Interface changes in a minibinder against the Fels-1 prophage protein

The target was the Fels-1 prophage protein, or possibly one domain of it.

Target sequence: MSTELKEKLITLLEEQFLTAADMQNFEAVLTAKIREQGWFLQKNFTVIGLSDGRNGRVDYMVTTRTGEKCAIEADNRSPRKRSLLKLSELPAGVSGFVLLKDGKQPLRYCVNGVDVIRATQFRC

Starting binder sequence: QSEEERAFARRLLAQATQDFERLSGEALREQYENYRERFLENRGKDPEIYEEQIARLRRAYERKAAQ

The predicted pose of the binder on its target:
């Protein structure tokens, strides 16, 4: 499985939540953006077979009709330890990243091999 | 159109059934609901095919939930 879906999602979502209303309606806006691409968004999705042999629930799973999968953990100001752990253990063929709703960090960075991007343009 | 939708629905059902085998309790129910919503989102493309697949999905879920 390629990371092509992940890179497309990052481009689609980084700094693309433009208003306070977008953030107040985060899930609806996220859903709309993904559906416009012809992709599917599943909420509170259980990923089977993390590398430690356990299952893990991610905030969102994006899938395509051809079976590509990318998990998204939506965190507030910084990536939570739990989000980073689950995303680092995803099975082969499933990519993932953290989407920050209120981050002030650089636009995109990496923690423990997990990409982290910022949804909003604002720093305040 | 119909051949494409039937192939997609069958693939999605197979994936759901595999997931169900590894789940129980609330996680199983939530995963069933996730897949059911995905079928419902596509139902307008071919109601006969998707309603058939939704019924099969429910039966697969019920078989696992009864274990």
């Amino acid at each position: 499985m390629s990371t092509e879906l992940k890179e497309k999602l990052i481009t689609l979502l980084e700094e693309q939540f433009l208003t306070a209303a977008d953030m107040q309606n985060f899930e609806a806006v996220l859903t709309a953006k993904i559906r416009e691409q012809g992709w599917f968004l599943q909420k509170n999705f259980t990923v089977i077979g993390l590398s430690d042999g356990r299952n893990g629930r991610v905030d969102y799973m994006v899938t395509t009709r051809t079976g590509e999968k990318c998990a998204i953990e939506a965190d507030n100001r910084s990536p939570r330890k739990r989000s980073l752990l689950k995303l680092s253990e995803l099975p082969a063929g499933v990519s993932g990243f953290v989407l920050l709703k209120d981050g002030k960090q650089p636009l995109r960075y990496c923690v423990n091999g997990v990409d982290v991007i910022r949804a909003t343009q604002f720093r305040c | 159109q119909s051949e494409e939708e039937r192939a997609f629905a069958r693939r999605l059902l197979a994936q759901a059934t595999q997931d169900f085998e590894r789940l129980s309790g609330e996680a199983l129910r939530e995963q069933y609901e996730n897949y059911r919503e995905r079928f419902l989102e596509n139902r307008g493309k071919d109601p006969e095919i998707y309603e058939e697949q939704i019924a099969r999905l429910r039966r697969a879920y019920e078989r696992k939930a009864a274990q």

All structures and binding outcomes here are computer predictions, not measurements.

1. The starting design was the first template, meaning the best design so far. In mutant E5R+N42W, binder E5 (helix 1) had formed a salt bridge with target R65, while N42 (helix 2) had hydrogen-bonded to R65 and rested on target F40. Predicted affinity fell. No reliable pose emerged, but placing a positive charge beside R65 may have contributed.

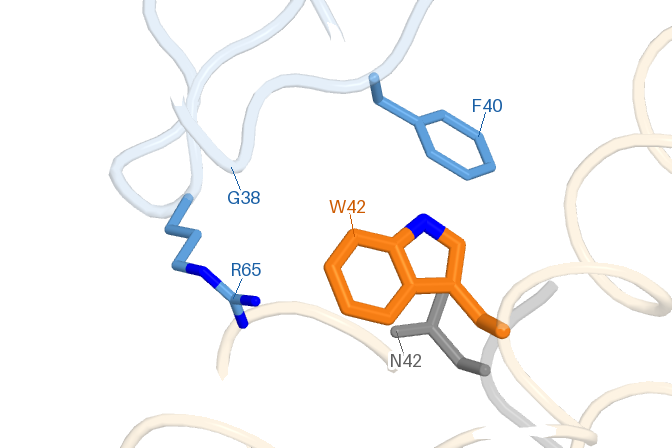
N42W is shown near target G38, F40 and R65, with the old side chain gray, the new one orange and target residues blue. The close-ups each come from a single predicted structure, whose polar contacts are dashed; the text counts only contacts that most of the models share.

2. A27E+E30N changed two helix 2 residues: A27 had grazed target T46, and E30 had paired with target R57. The mutant was expected to bind less tightly. Its placement was uncertain, though neutral asparagine could not have kept the salt bridge.

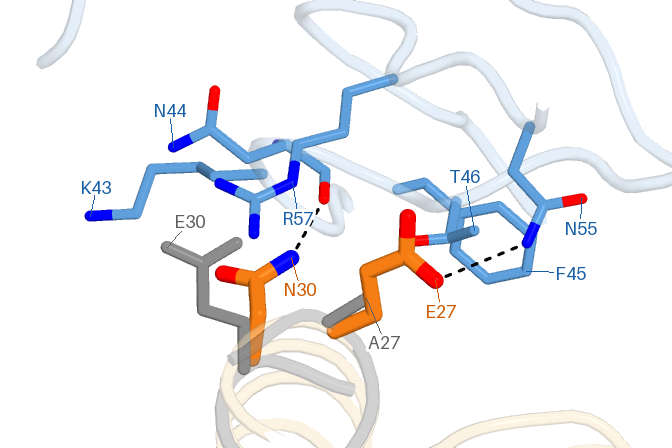
A27E and E30N are shown near target T46 and R57.

3. In E5K+L23N+E30D+Q31D, E5 and E30 had supplied salt bridges, loop residue L23 had touched target I48, and Q31 (helix 2) had lain against target F45 and T46, hydrogen-bonding to the latter's backbone. Modelled affinity decreased relative to the template. With four changes and no dependable pose, the cause was unresolved.

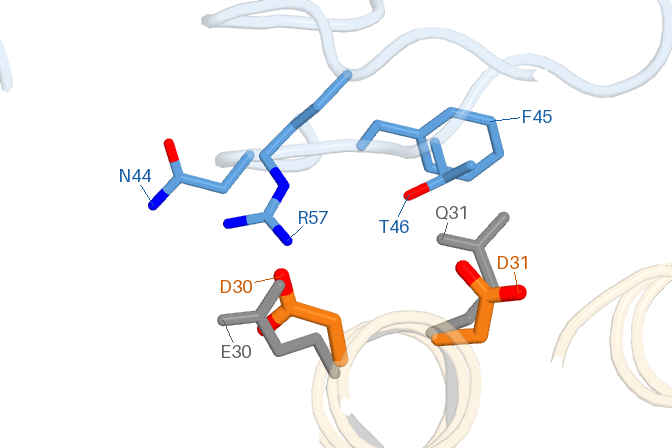
E30D and Q31D are overlaid on the template pose near target F45, T46 and R57.

4. F8K+Q31R replaced F8 (helix 1), which had packed against target F40 and R65, along with Q31, the partner of target F45 and T46. The predicted advantage went to the template. The mutant could not be placed with confidence; exchanging an aromatic ring for a positive charge near R65 was a plausible liability.

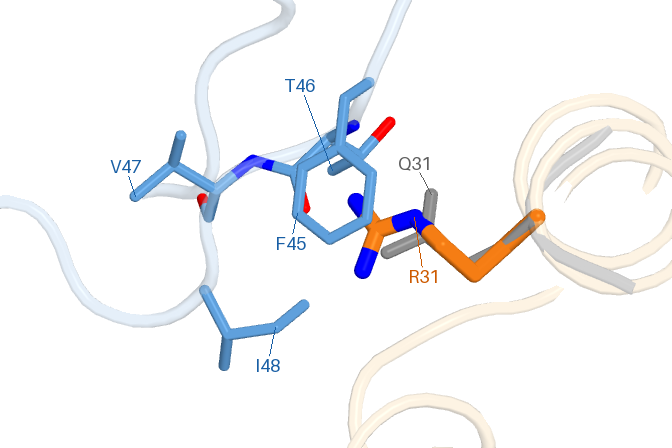
Q31R is overlaid on the template pose near target F45, T46 and I48.

5. L23Q+Q31H altered the residues that had contacted target I48, F45 and T46. The mutant was a weaker predicted binder than the template. Its pose was unresolved, but glutamine may have suited the greasy I48 less well than leucine, and histidine may have missed the backbone hydrogen bond.

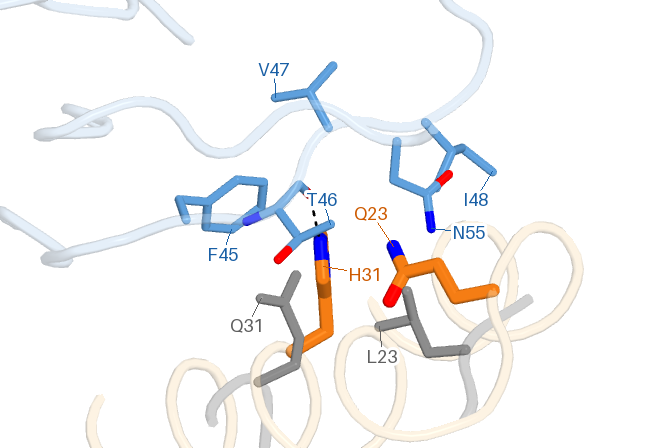
L23Q and Q31H are shown near target F45, T46 and I48.

6. In E5D+R11L, both helix 1 residues had engaged target R65, E5 through its salt bridge and R11 through the target backbone. The mutant far outperformed the template in prediction and replaced it. D5 kept the salt bridge, and L11 packed against target loop residue T66 and adjoining G67. Binder F8 added contacts with target W39 and T64, and E4 gained a backbone hydrogen bond with R65. Binder N42 lost its bond to R65, while K45 no longer crowded that like charge. Nonpolar packing and less positive charge near R65 probably helped, although neither change was tested alone.

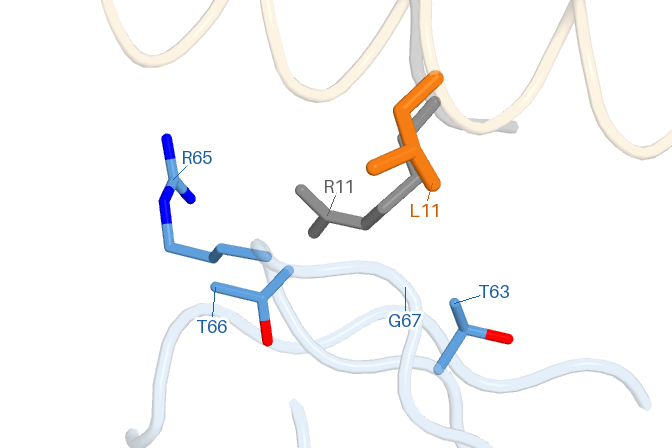
R11L is shown near target R65, T66 and G67, with the old binder overlaid on the new pose.

7. N34Q+R38F changed helix 2, where N34 had hydrogen-bonded to the backbone of target K43 and N44, and R38 had lain against target F40, Q42 and the like-charged K43. Predicted affinity rose, and both changes were carried forward. Q34 kept the K43 bond and packed against that residue, while F38 met F40. The pose shifted: binder Q15 gained hydrogen bonds to target Q42 and T63, and D19 to Q42, while the F8–F40, L12–T63 and Q15–G67 contacts were lost. Replacing a repelled charge with an aromatic partner for F40 was a likely benefit.

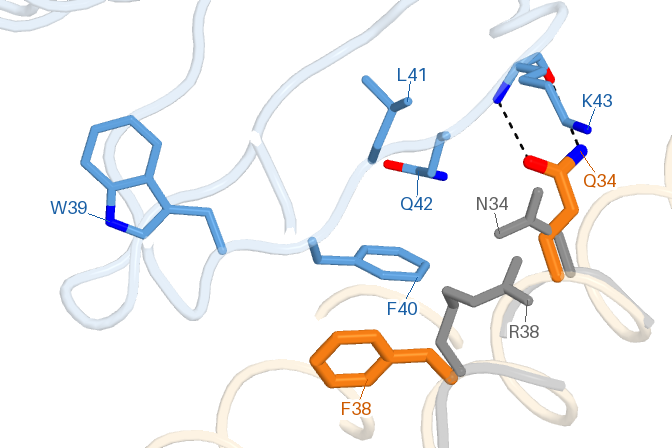
N34Q and R38F are shown near target F40, Q42 and K43, with the old binder overlaid on the new pose.

8. In L11M+L23R+F38M+E41K, L11 had covered target T66 and G67, L23 had touched T46, F38 had met F40, and E41 (helix 2) had paired with R35 on a target helix. The mutant was expected to bind far less tightly. No reliable pose was found; charge reversal opposite R35 and loss of the aromatic ring were both suspects.

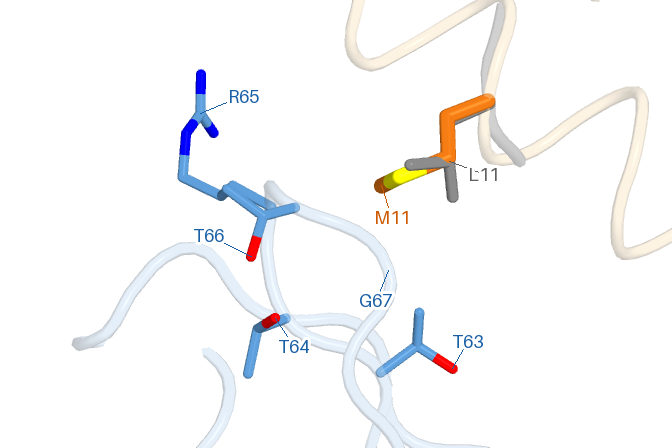
L11M is overlaid on the template pose near target T66 and G67.

9. In E4D+A27P, E4 (helix 1) had made a backbone hydrogen bond with target R65, and A27 had brushed target T46 and R57. Modelled affinity roughly matched the template, which was retained. D4 kept the bond and P27 remained marginal, suggesting that neither side chain carried much of the interface.

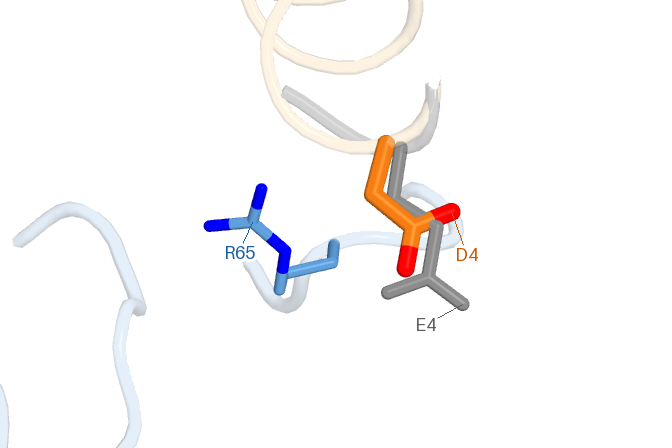
E4D is shown beside target R65.

10. In Q15H+E41D, Q15 (helix 1) had hydrogen-bonded to target Q42 and T63, and E41 had paired with target R35. The prediction was a near tie, and the template stayed. D41 preserved the salt bridge, while H15 traded its hydrogen bonds for packing against target G67, which may have compensated.

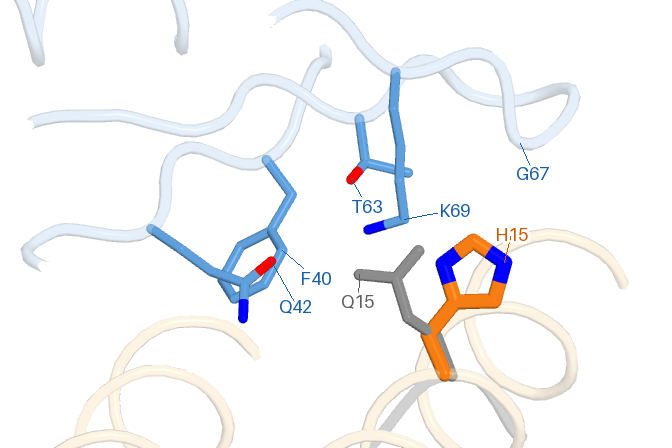
Q15H is shown near target Q42, T63 and G67.

11. A7E+E30R+Q31D+Q34R combined A7, which had no steady contact, with E30, the partner of target R57, and two glutamines. Both had bonded to the target backbone at K43, and Q31 also to Q42 and N44. The mutant was a much weaker predicted binder. Its pose was uncertain, but new arginines near R57 and K43 could have been repelled, and aspartate may not have replaced the bonds of Q31.

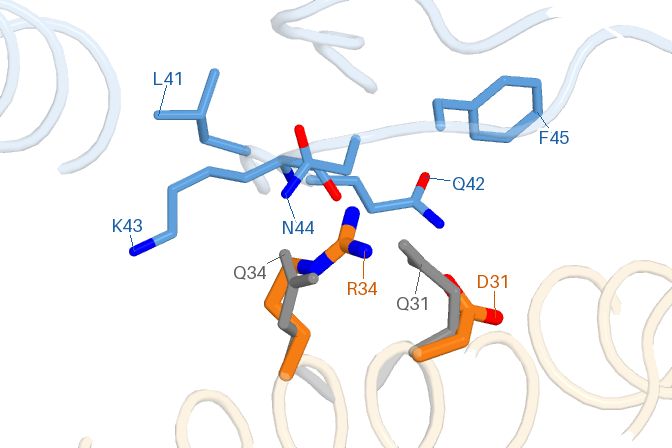
Q31D and Q34R are overlaid on the template pose near target Q42, K43 and N44.

12. In S2N+L11A, S2 had made no lasting contact, whereas L11 had packed against target T66 and G67. The mutant underperformed the template in prediction. Neither new residue held a contact, and binder F8 lost target W39. Alanine was probably too small to cover the surface that leucine had reached.

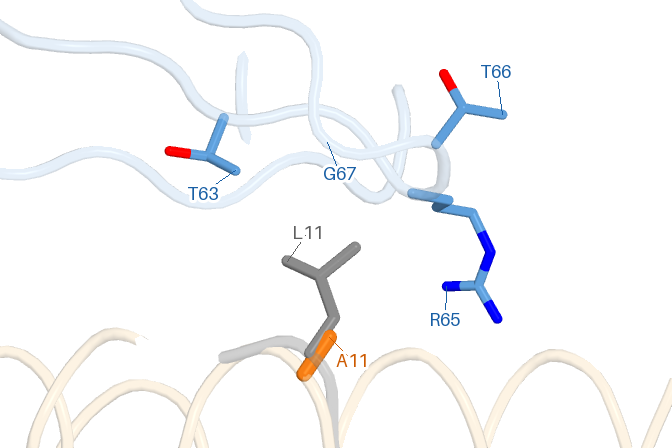
L11A is shown near target T66 and G67.

13. In E4G+D5Y+L11D+E41D, E4 and D5 had held target R65, L11 had covered T66 and G67, and E41 had paired with R35. Predicted affinity fell sharply. G4 and Y5 only grazed R65, D11 made no steady contact, and the F8–W39 and Q15–T63 contacts disappeared, although Q34 gained packing with target Q42. D41 again kept its salt bridge, so the helix 1 changes were the likelier cause.

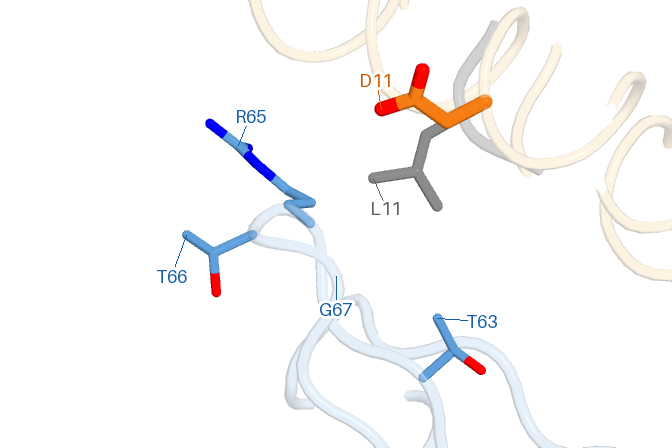
L11D is shown near target R65, T66 and G67.

14. In L12V+Q31Y, L12 (helix 1) had packed against target F40, and Q31 had hydrogen-bonded to target Q42, K43 and N44. The mutant was expected to bind much less tightly. V12 fell short of F40, and Y31 exchanged those bonds for packing on Q42 and a bond to the T46 backbone. Binder Q15, R22 and Y35 also lost contacts, suggesting that the fit suffered across both helices.

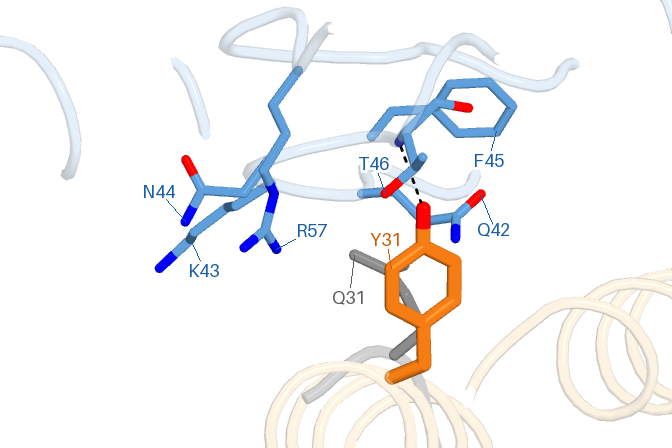
Q31Y is shown near target Q42, K43, N44 and T46.

15. F8Y+F38K changed two rings: F8 had lain against target W39, T64 and R65, and F38 against F40. Modelled affinity decreased greatly. No trustworthy pose resulted, but lysine restored a positive charge near target K43, and the tyrosine hydroxyl may have fitted poorly.

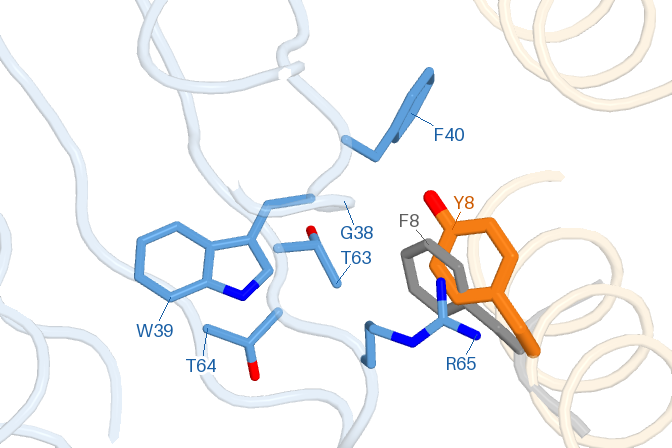
F8Y is overlaid on the template pose near target W39, T64 and R65.

16. In F8Q+L12N+R22S+Q31L, F8 and L12 had contacted target W39 and F40, R22 (helix 1) had touched F45, I48 and the T46 backbone, and Q31 had bonded to Q42 through N44. The template held a large predicted advantage. The mutant had no reliable placement, plausibly because polar groups replaced hydrophobic packing while leucine removed side-chain hydrogen bonds.

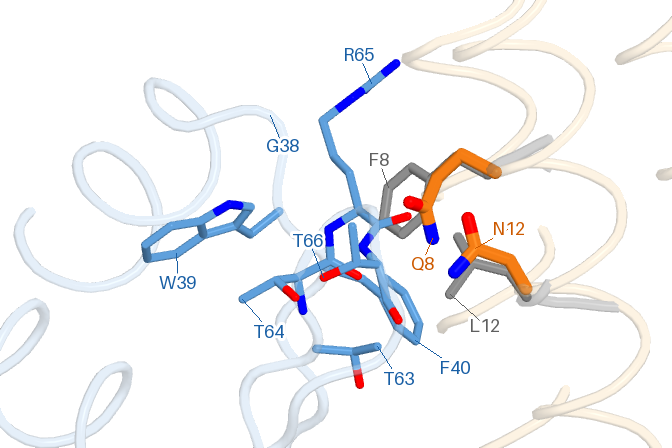
F8Q and L12N are overlaid on the template pose near target W39, F40 and T63.

17. In Q1L+L12Y+F38Y+E41D, Q1 had skimmed target R65, L12 and F38 had both contacted F40, and E41 had paired with R35. The mutant was a far weaker predicted binder, with no dependable pose. Since E41D had been tolerated in mutant 10, two larger, more polar side chains around F40 were the likelier problem.

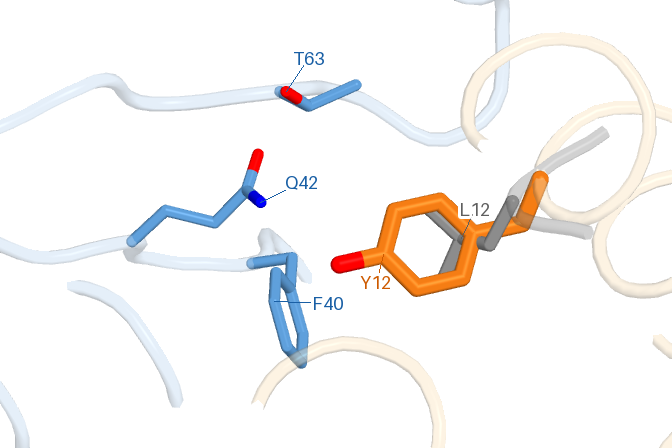
L12Y is shown near target F40, Q42 and T63.

18. In E4D+D19E+A27P+Q53I, E4 had bonded with target R65, D19 (helix 1) had hydrogen-bonded to Q42, A27 had brushed T46 and R57, and Q53 (helix 3) had no steady contact. The mutant outperformed the template in prediction and replaced it. E19 kept the Q42 bond and reached target F45, and F8 regained F40, while R22 lost F45 and T46. D4 and P27 behaved much as in the neutral mutant 9, and I53 stayed off the target. The longer E19 was therefore the likeliest contributor, though an indirect effect of I53 remained possible.

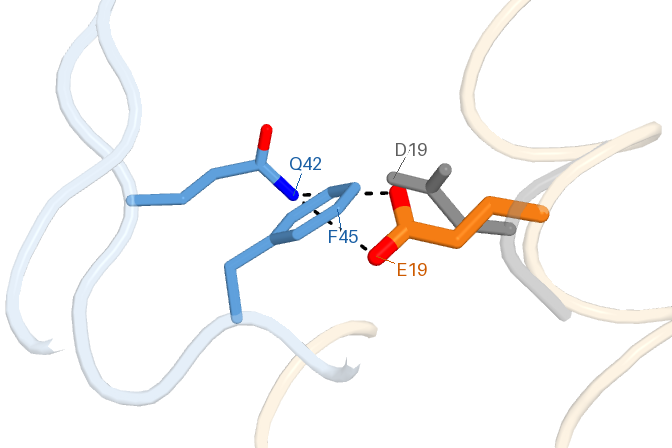
D19E is shown near target Q42 and F45.

Mutant 18 was the best overall, carrying E4D+E5D+R11L+D19E+A27P+N34Q+R38F+Q53I. It was predicted to bind far better than the starting design, with a confidently modelled interface.

Final binder sequence: QSEDDRAFARLLLAQATQEFERLSGEPLREQYEQYREFFLENRGKDPEIYEEIIARLRRAYERKAAQ

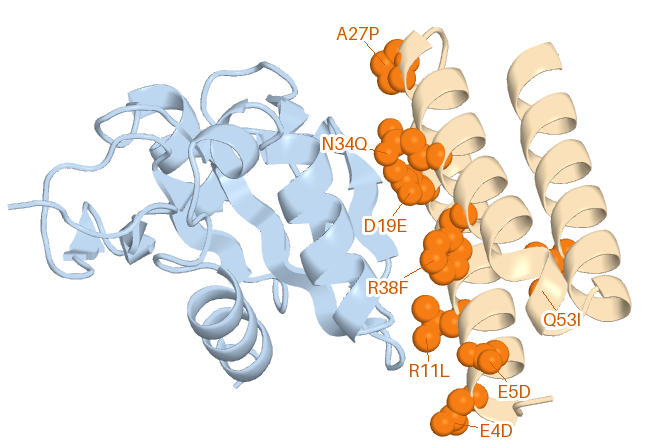
The final complex is shown with the target pale blue, the binder pale orange and side chains that differ from the start as orange spheres.

Overall, the predictions favored hydrophobic cover around target W39 and F40, supplied by binder F8, L12, Y35 and F38, with leucine at binder position 11 against target T66 and G67. Along target Q42 to N44, they favored hydrogen-bonding side chains: glutamine at binder positions 31 and 34, supported by Q15 and by E19, which also reached F45. Acids at binder positions 5, 30 and 41 complemented target R65, R57 and R35, while positions 4, 15 and 27 tolerated some variation.

The predictions disfavored new positive charges near those arginines or target K43, smaller or more polar replacements for the hydrophobic residues, and every replacement tried for Q31. Because all mutants combined several changes, these preferences remained inferences about the individual positions.